Stepwise substitution of a minibinder against a Pseudomonas Cro/CI family regulator

The target was a Cro/CI family transcriptional regulator from an unclassified Pseudomonas.

Target sequence: MNGIGRRLKYERIRLGFTQAQFGSVGGVATNAQAHYESGVRVPRADYFAGVAAAGADVMYVLSGGRSRPCGVALPEHERFFIESYRSLPGSGKHLIHQLLEMLCDERFVRCLMCHVQHVGSCGYDTQNAMSPD

Starting minibinder sequence: GPGEKKLAKLLKQLKKKVDQAQAVLRKAKKKGDWSEKVQDKVNKLEQQIEKILVDMVDVVGDMYGYTPGQRRQLLRAALFVADHAVQMVLN

A model of the two together, with the target as the first chain:
């Protein structure tokens, strides 16, 4: 996945849209949206105007550059998850925790939940800085 | 109740689709095959995953009377989890 496609996917998830919903915002079919995110096709300027109107940071999508909150070591993608998780009622938190346990590895879940409770207190934070592969 | 039964079925479907997407990506990583055909296959599985997540948000939102804002926040968190789960096999 190329950098533009990956950043486009992250902006869509940050805004809380499925591919079908975000494609509609940009005036394209679901498969076209998927092809943009996988890097198979590059979107045209009118698509970018559409998604920008819905709150997408097109400068970030195209170049990777935007301001990050000062003093936070977390990947921006994780930060938006934490904000959403904290805002959920107990029933929503329960569902998300169930998804994490069902779908993700234990070490990731432990580190992520530590950050939810104690931002910056967990020593494990490798997603943004470098891959352990 | 009926909401809980729907949710249990959706969770099973979600796990199956995530497992399928991970298997496709593991095979692609092992072969070094990142062709458009492989990417399209993963994209279709991800779209199916997202449809299941929307249905789950609707079930939970209906069960507990979520506002539209709460439903959006739940979907946002669920999308993050599913995307991480699918992509983590590449690490």
């Amino acid at each position: 996945m190329n950098g533009i496609g990956r950043r486009l996917k992250y902006e869509r998830i940050r805004l809380g849209f499925t591919q079908a919903q975000f494609g509609s915002v940009g005036g394209v079919a679901t498969n076209a949206q998927a092809h943009y995110e996988s890097g198979v096709r590059v979107p045209r300027a009118d698509y970018f105007a559409g998604v920008a109107a819905a709150g997408a940071d097109v400068m970030y999508v195209l170049s990777g550059g935007r301001s990050r909150p000062c003093g936070v070591a977390l990947p921006e993608h994780e930060r938006f998850f934490i904000e959403s998780y904290r805002s959920l009622p107990g029933s929503g938190k329960h569902l998300i925790h169930q998804l994490l346990e069902m779908l993700c590895d234990e070490r990731f879940v432990r580190c992520l939940m530590c950050h939810v409770q104690h931002v910056g207190s967990c020593g494990y934070d490798t997603q943004n800085a470098m891959s352990p592969d | 109740g009926p909401g809980e039964k729907k949710l249990a079925k959706l969770l099973k479907q979600l796990k199956k689709k995530v497992d399928q997407a991970q298997a496709v990506l593991r095979k692609a990583k092992k072969k070094g095959d990142w062709s458009e055909k492989v990417q399209d296959k993963v994209n279709k599985l991800e779209q199916q995953i997202e449809k299941i997540l929307v249905d789950m948000v609707d079930v939970v939102g209906d069960m507990y009377g979520y506002t539209p804002g709460q439903r959006r926040q739940l979907l946002r968190a669920a999308l993050f989890v599913a995307d991480h789960a699918v992509q983590m096999v590449l690490n």

All structures and effects on binding described here were predicted by computation, and none was measured.

The first round tried L75M+A78E in the binder's third helix, and engagement with the target was predicted to be preserved. M75, like the leucine, only grazed the target near G16, while E78 rested more fully against target L99 than the alanine had. Binder M56 also reached L99, but other contacts lapsed, and the starting design was kept.

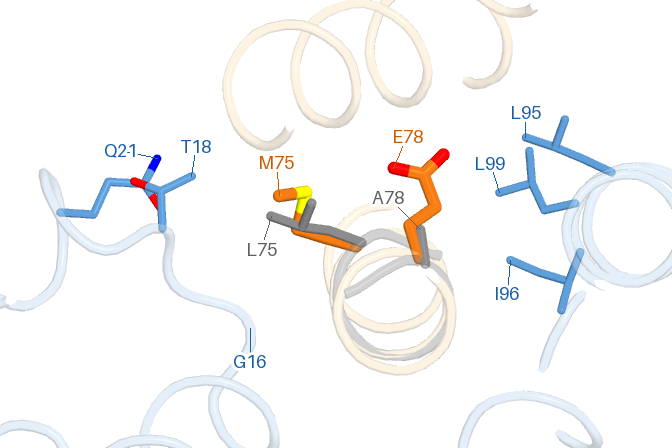
L75M+A78E near target G16, T18, I96 and L99, with old side chains in gray, new ones in orange and target residues in blue. The close-ups each come from a single predicted structure, whose polar contacts are dashed; the discussion ignores those that don't recur across predictions.

In round 2, L11K+K15R in the first helix was computed to be favorable for binding. Both original residues had lain against target M102. K11 kept that contact and hydrogen-bonded to target Q98, while R15 bonded to the M102 backbone and reached target L103. Long side chains with polar tips probably suited this site by covering the methionine while donating hydrogen bonds. Both substitutions were carried forward.

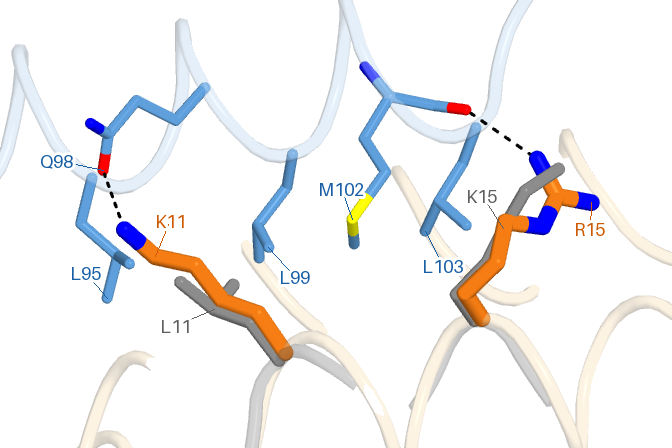
L11K+K15R beside target Q98, M102 and L103.

The predicted effect of L53Y+L74M in round 3 was neutral. In the second helix, Y53 settled against target L99, which the leucine had only brushed. In the third, M74 kept the leucine's contacts with target L88, G92 and L95 but lost I96. Gain and loss may have offset each other, and neither substitution was kept.

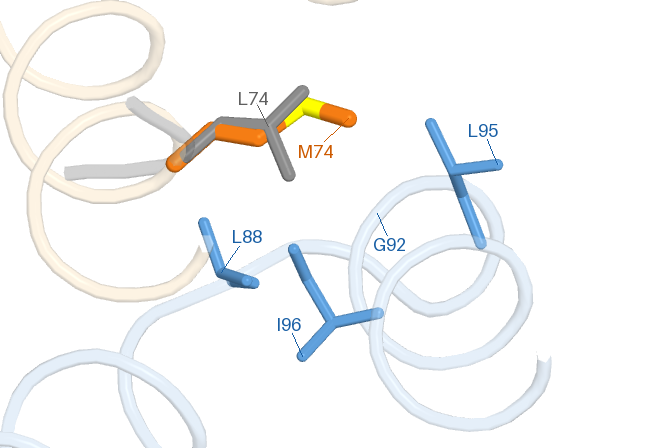
L74M among target L88, G92, L95 and I96.

Round 4 combined L74M+A77I, a pair classed as lowering predicted affinity. Binder A77 had fitted against target F81 and I96, and isoleucine extended this to S84, Y85 and L88, while M74 lost both target L95 and I96. Since L74M had been tolerated with another partner, the branched isoleucine may have crowded the third helix. The pair was discarded.

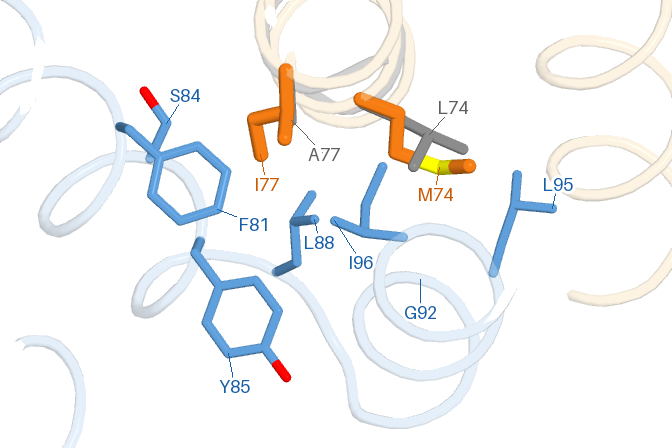
L74M+A77I with target F81, S84, Y85, L88, L95 and I96.

With F80N+A85N in round 5, modelled affinity fell below that of the best design so far. Binder F80 had spanned target H77, E78, F81 and F108, whereas asparagine reached only F81. Further along the third helix, N85 kept the alanine's contact with target L103 and added a hydrogen bond to its backbone. Loss of the aromatic ring seemed the likelier cause, and the pair was dropped.

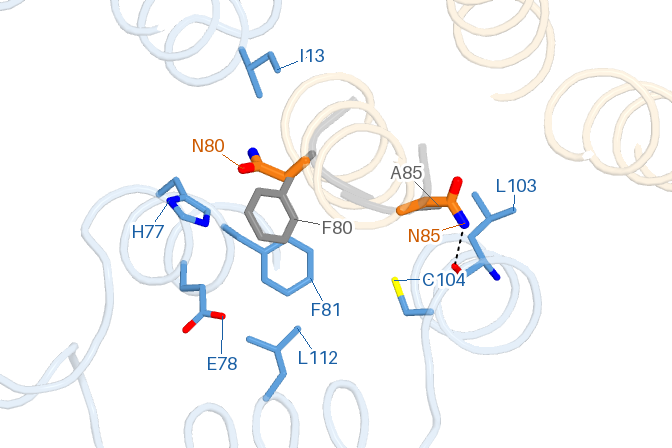
F80N+A85N near target H77, E78, F81 and L103.

The E50D+M88Q variant of round 6 was predicted to bind more tightly than the best design so far. Near the end of the third helix, Q88 hydrogen-bonded to the backbone of target L103 and D105, residues the methionine had scarcely touched. In the second helix, the shorter D50 gave up the glutamate's salt bridge to target R12 and its contacts with T18 and Q19. The binder repositioned, releasing target K9, A34 and H35 and bringing its own F80 against target L112. The gain may have come from a better-seated third helix, though neither substitution was tested alone. Both were carried forward.

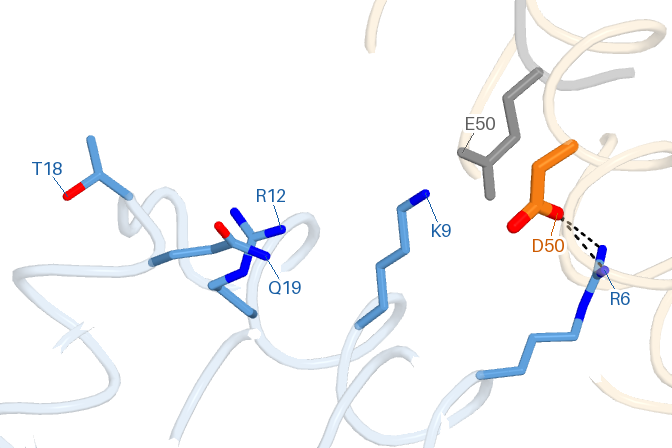
E50D with target K9, R12, T18 and Q19.

When the binder took on L53I+V81F in round 7, its predicted engagement was severely impaired. I53 lost only a marginal contact with target L99. Binder V81 had sat against target L99 and L100, whereas the phenylalanine left L99 and reached target F81, I96, F108 and L112 as the binder moved. The ring was probably too large for the existing fit, despite its added contacts, and the pair was rejected.

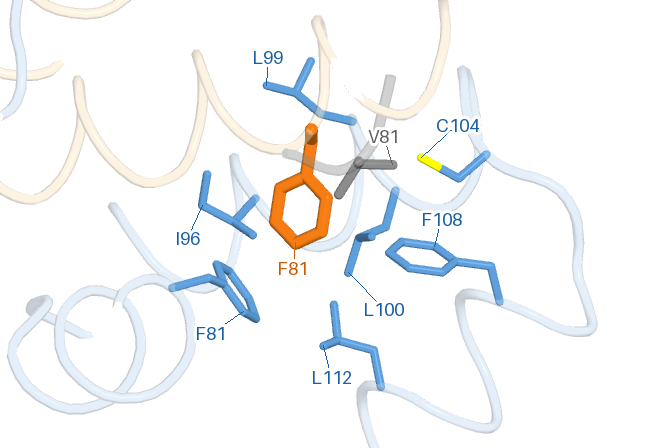
Binder V81F among target F81, I96, L99, L100, F108 and L112.

In round 8, L14K+Q70E was modelled as unfavorable for binding. Binder L14 had covered target M102 and L103 from the first helix, and lysine exchanged M102 for L99. E70 touched target P89 as the glutamine had. Placing a charge among the target's leucines plausibly cost more than a new salt bridge from binder D83 to target R6 returned. Neither substitution was retained.

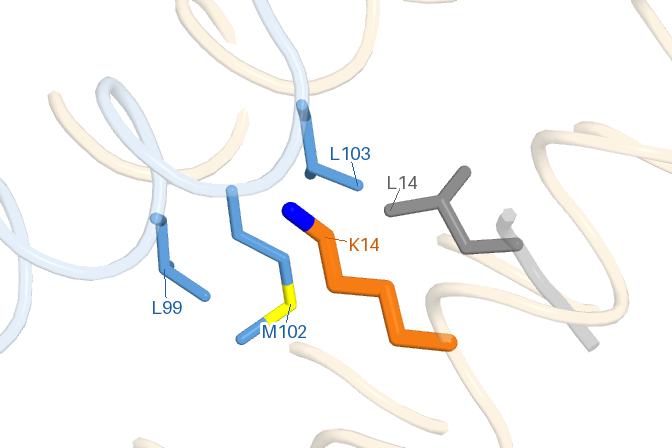
L14K beside target L99, M102 and L103.

The computed effect of Y66H+Q88H in round 9 was neutral. In the loop before the third helix, H66 kept the contact with target P89 and the hydrogen bond to S91, but lost the bond to the G92 backbone. H88 gave up the glutamine's backbone bonds and only skimmed target D105. Those bonds were apparently dispensable, or offset as the binder resettled. The design stayed unchanged.

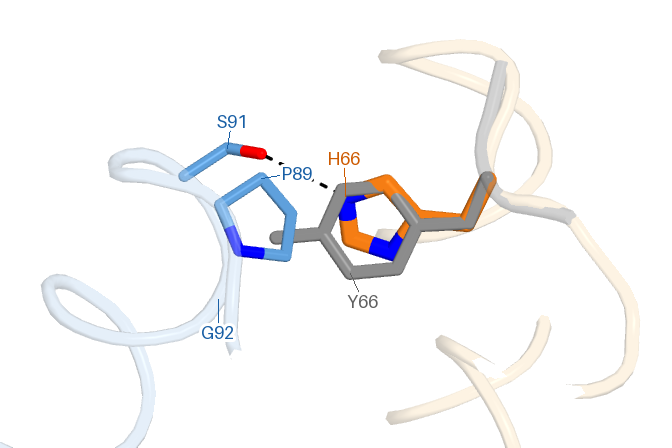
Y66H near target P89, S91 and G92, with the old binder superimposed on the new pose.

Round 10 introduced D50E+Q73D, which the prediction classed as affinity-reducing. Restoring E50 recovered the salt bridge to target R12, and the second helix regained target K9, A34 and H35. In the third helix, D73 traded the glutamine's hydrogen bond to target S84 for one to S87. Either the return toward the earlier arrangement or the loss of S84 could have been responsible, and the pair was dropped.

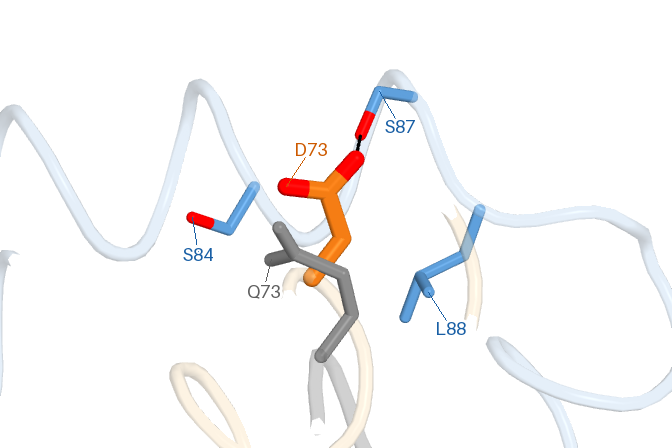
Q73D with target S84, S87 and L88.

With L7F+F80M in round 11, expected affinity diminished relative to the best design so far. In the first helix, F7 lay against target L95 as the leucine had. M80 kept target F81 but lost H77, E78, F108 and L112, and binder K11 lost its bond to target Q98 as the complex rearranged. Together with round 5, this suggested that position 80 needed a broad ring. Neither substitution was kept.

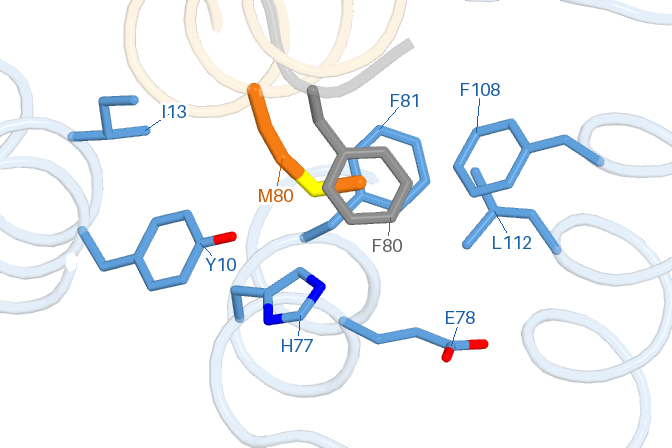
Binder F80M near target H77, E78, F81, F108 and L112.

The W34F+Q39K variant of round 12 was predicted to bind about as tightly as the best design so far. Neither original residue had engaged the target appreciably. After the binder moved, loop residue F34 brushed target Y10 and R14, while K39 in the second helix met target Y60 and formed salt bridges with E11 and D57. Repulsion from nearby target R14 may have cancelled the benefit, and the variant was set aside.

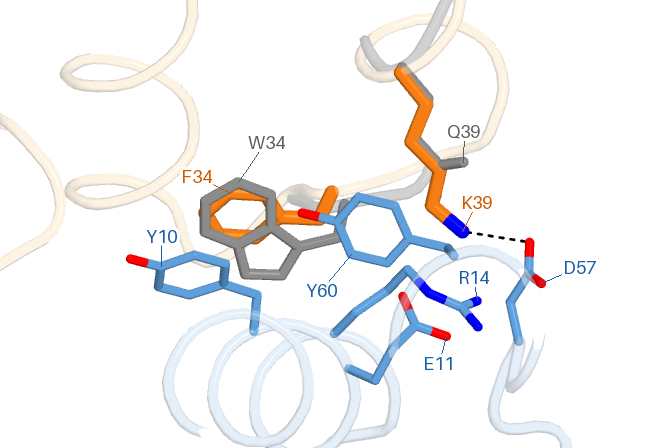
W34F+Q39K near target Y10, E11, R14, D57 and Y60, with the old binder superimposed on the new pose.

When the binder took on E46Q+A78R in round 13, its predicted engagement was impaired. Position 46 remained peripheral. R78 pressed against target I96 and L99, which the alanine had hardly touched, and binder L74 lost target G92 and L95. As glutamate had been tolerated at position 78, the arginine's greater length or positive charge may have disturbed this hydrophobic region. The pair was discarded.

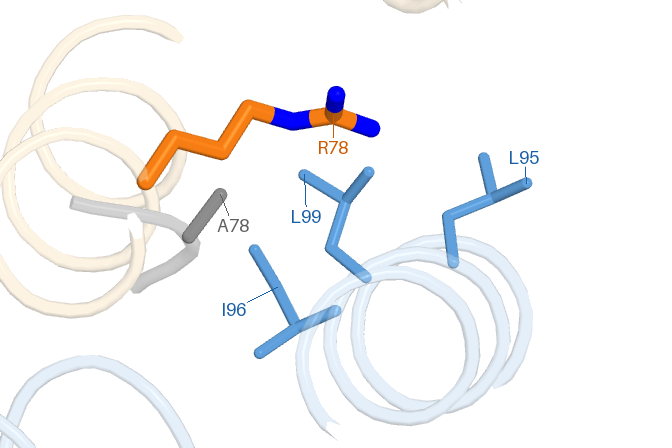
A78R beside target L95, I96 and L99.

In round 14, R15K+L79N had no evident effect on modelled binding. K15 lay against target M102 and L103 without the arginine's backbone hydrogen bond, and N79 lost a faint contact with target I13. This hinted that L11K had mattered more than K15R in round 2, although the second substitution and a change in the binder's placement left that uncertain. The pair was not adopted.

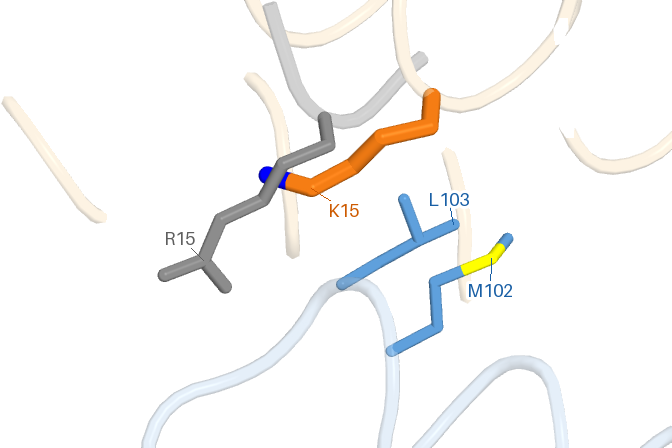
R15K with target M102 and L103.

The predicted effect of L79D+A82Q in round 15 was neutral. In the third helix, D79 replaced a glancing contact with target I13 by a salt bridge to R6, and Q82 lightly touched target R6 and L103, where alanine had made no lasting contact. The cost of stripping water from the charges may have balanced the salt bridge, and the design stayed unchanged.

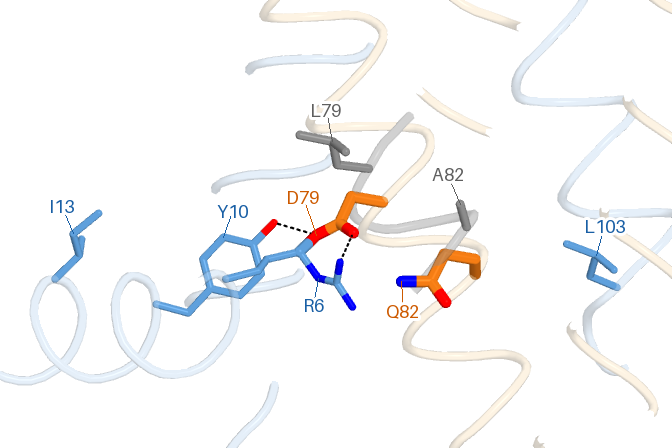
L79D+A82Q near target R6, I13 and L103.

Round 16 tested E46Q+D50Y, which was classed as neutral for predicted affinity. Binder E46 had only grazed target R6 and D50 had lacked a stable partner, and neither replacement found one. This stretch of the second helix appeared to contribute little, which also pointed to A78R as the likelier liability in round 13. Neither substitution was kept.

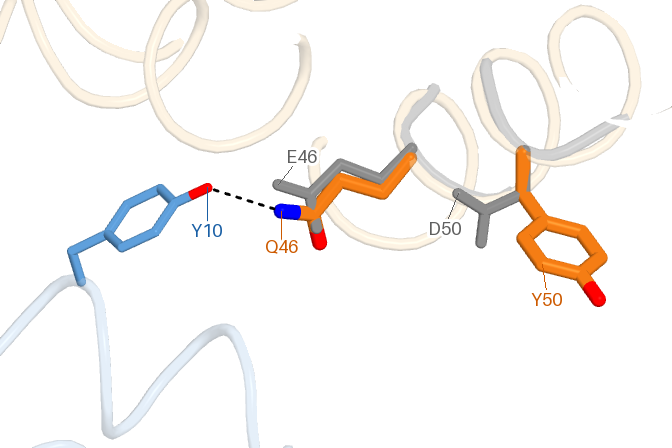
E46Q+D50Y with target Y10, the old binder superimposed on the new pose.

With L14M+D83Y in round 17, computed affinity fell far below that of the best design so far. M14 preserved the leucine's contacts with target M102 and L103. In the third helix, D83 had only skimmed target Y60, whereas Y83 lay against target K9, Y10 and I13 and hydrogen-bonded to Y10. The binder moved, and its second helix met target H35, S38 and V40. The bulky tyrosine may have forced a poorer orientation, and the pair was rejected.

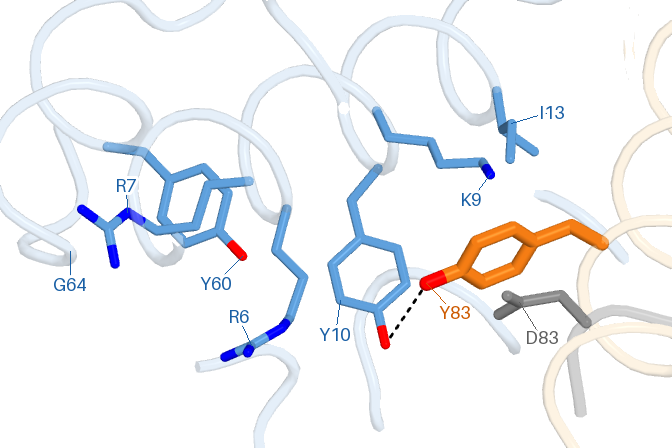
D83Y among target K9, Y10, I13 and Y60.

The best design overall was that of round 6, carrying L11K+K15R+E50D+M88Q. Its predicted binding was far better than that of the starting design, and its interface was modelled with confidence.

Final minibinder sequence: GPGEKKLAKLKKQLRKKVDQAQAVLRKAKKKGDWSEKVQDKVNKLEQQIDKILVDMVDVVGDMYGYTPGQRRQLLRAALFVADHAVQQVLN

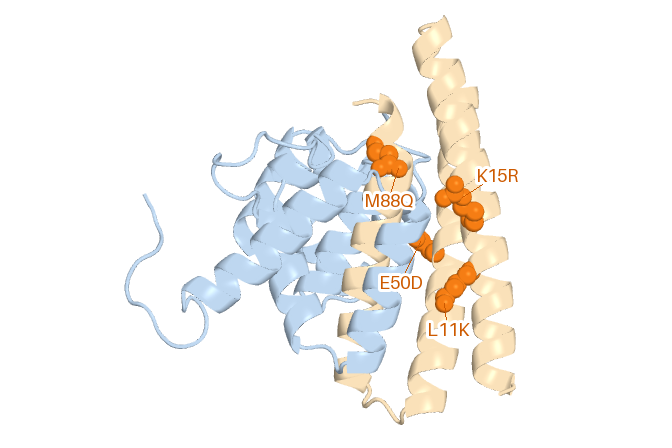
The whole final complex, with the target in pale blue, the binder in pale orange and the side chains of L11K+K15R+E50D+M88Q as orange spheres.

The predictions favored a binder whose third helix covered the hydrophobic surface formed by target F81, L95, I96, L99, L100, L103 and F108. That meant leucine at binder position 74, small side chains at 77 and 81, and phenylalanine at 80. On the first helix, they favored a nonpolar residue at 14 against target M102 and L103, flanked by long hydrogen-bond donors at 11 and 15. At the margins, binder Y66, Q73 and Q88 bonded to target S91, S84 and the L103 and D105 backbone, respectively, although histidines at 66 and 88 were tolerated together.

Because substitutions came in pairs, individual preferences remained inferences. The predictions disfavored designs with added bulk at binder position 77 and especially at 81 or 83, lysine at 14, arginine at 78, or no ring at 80. Extra salt bridges at the periphery brought no predicted gain, and every variant that drew the second helix back to target H35 fared worse.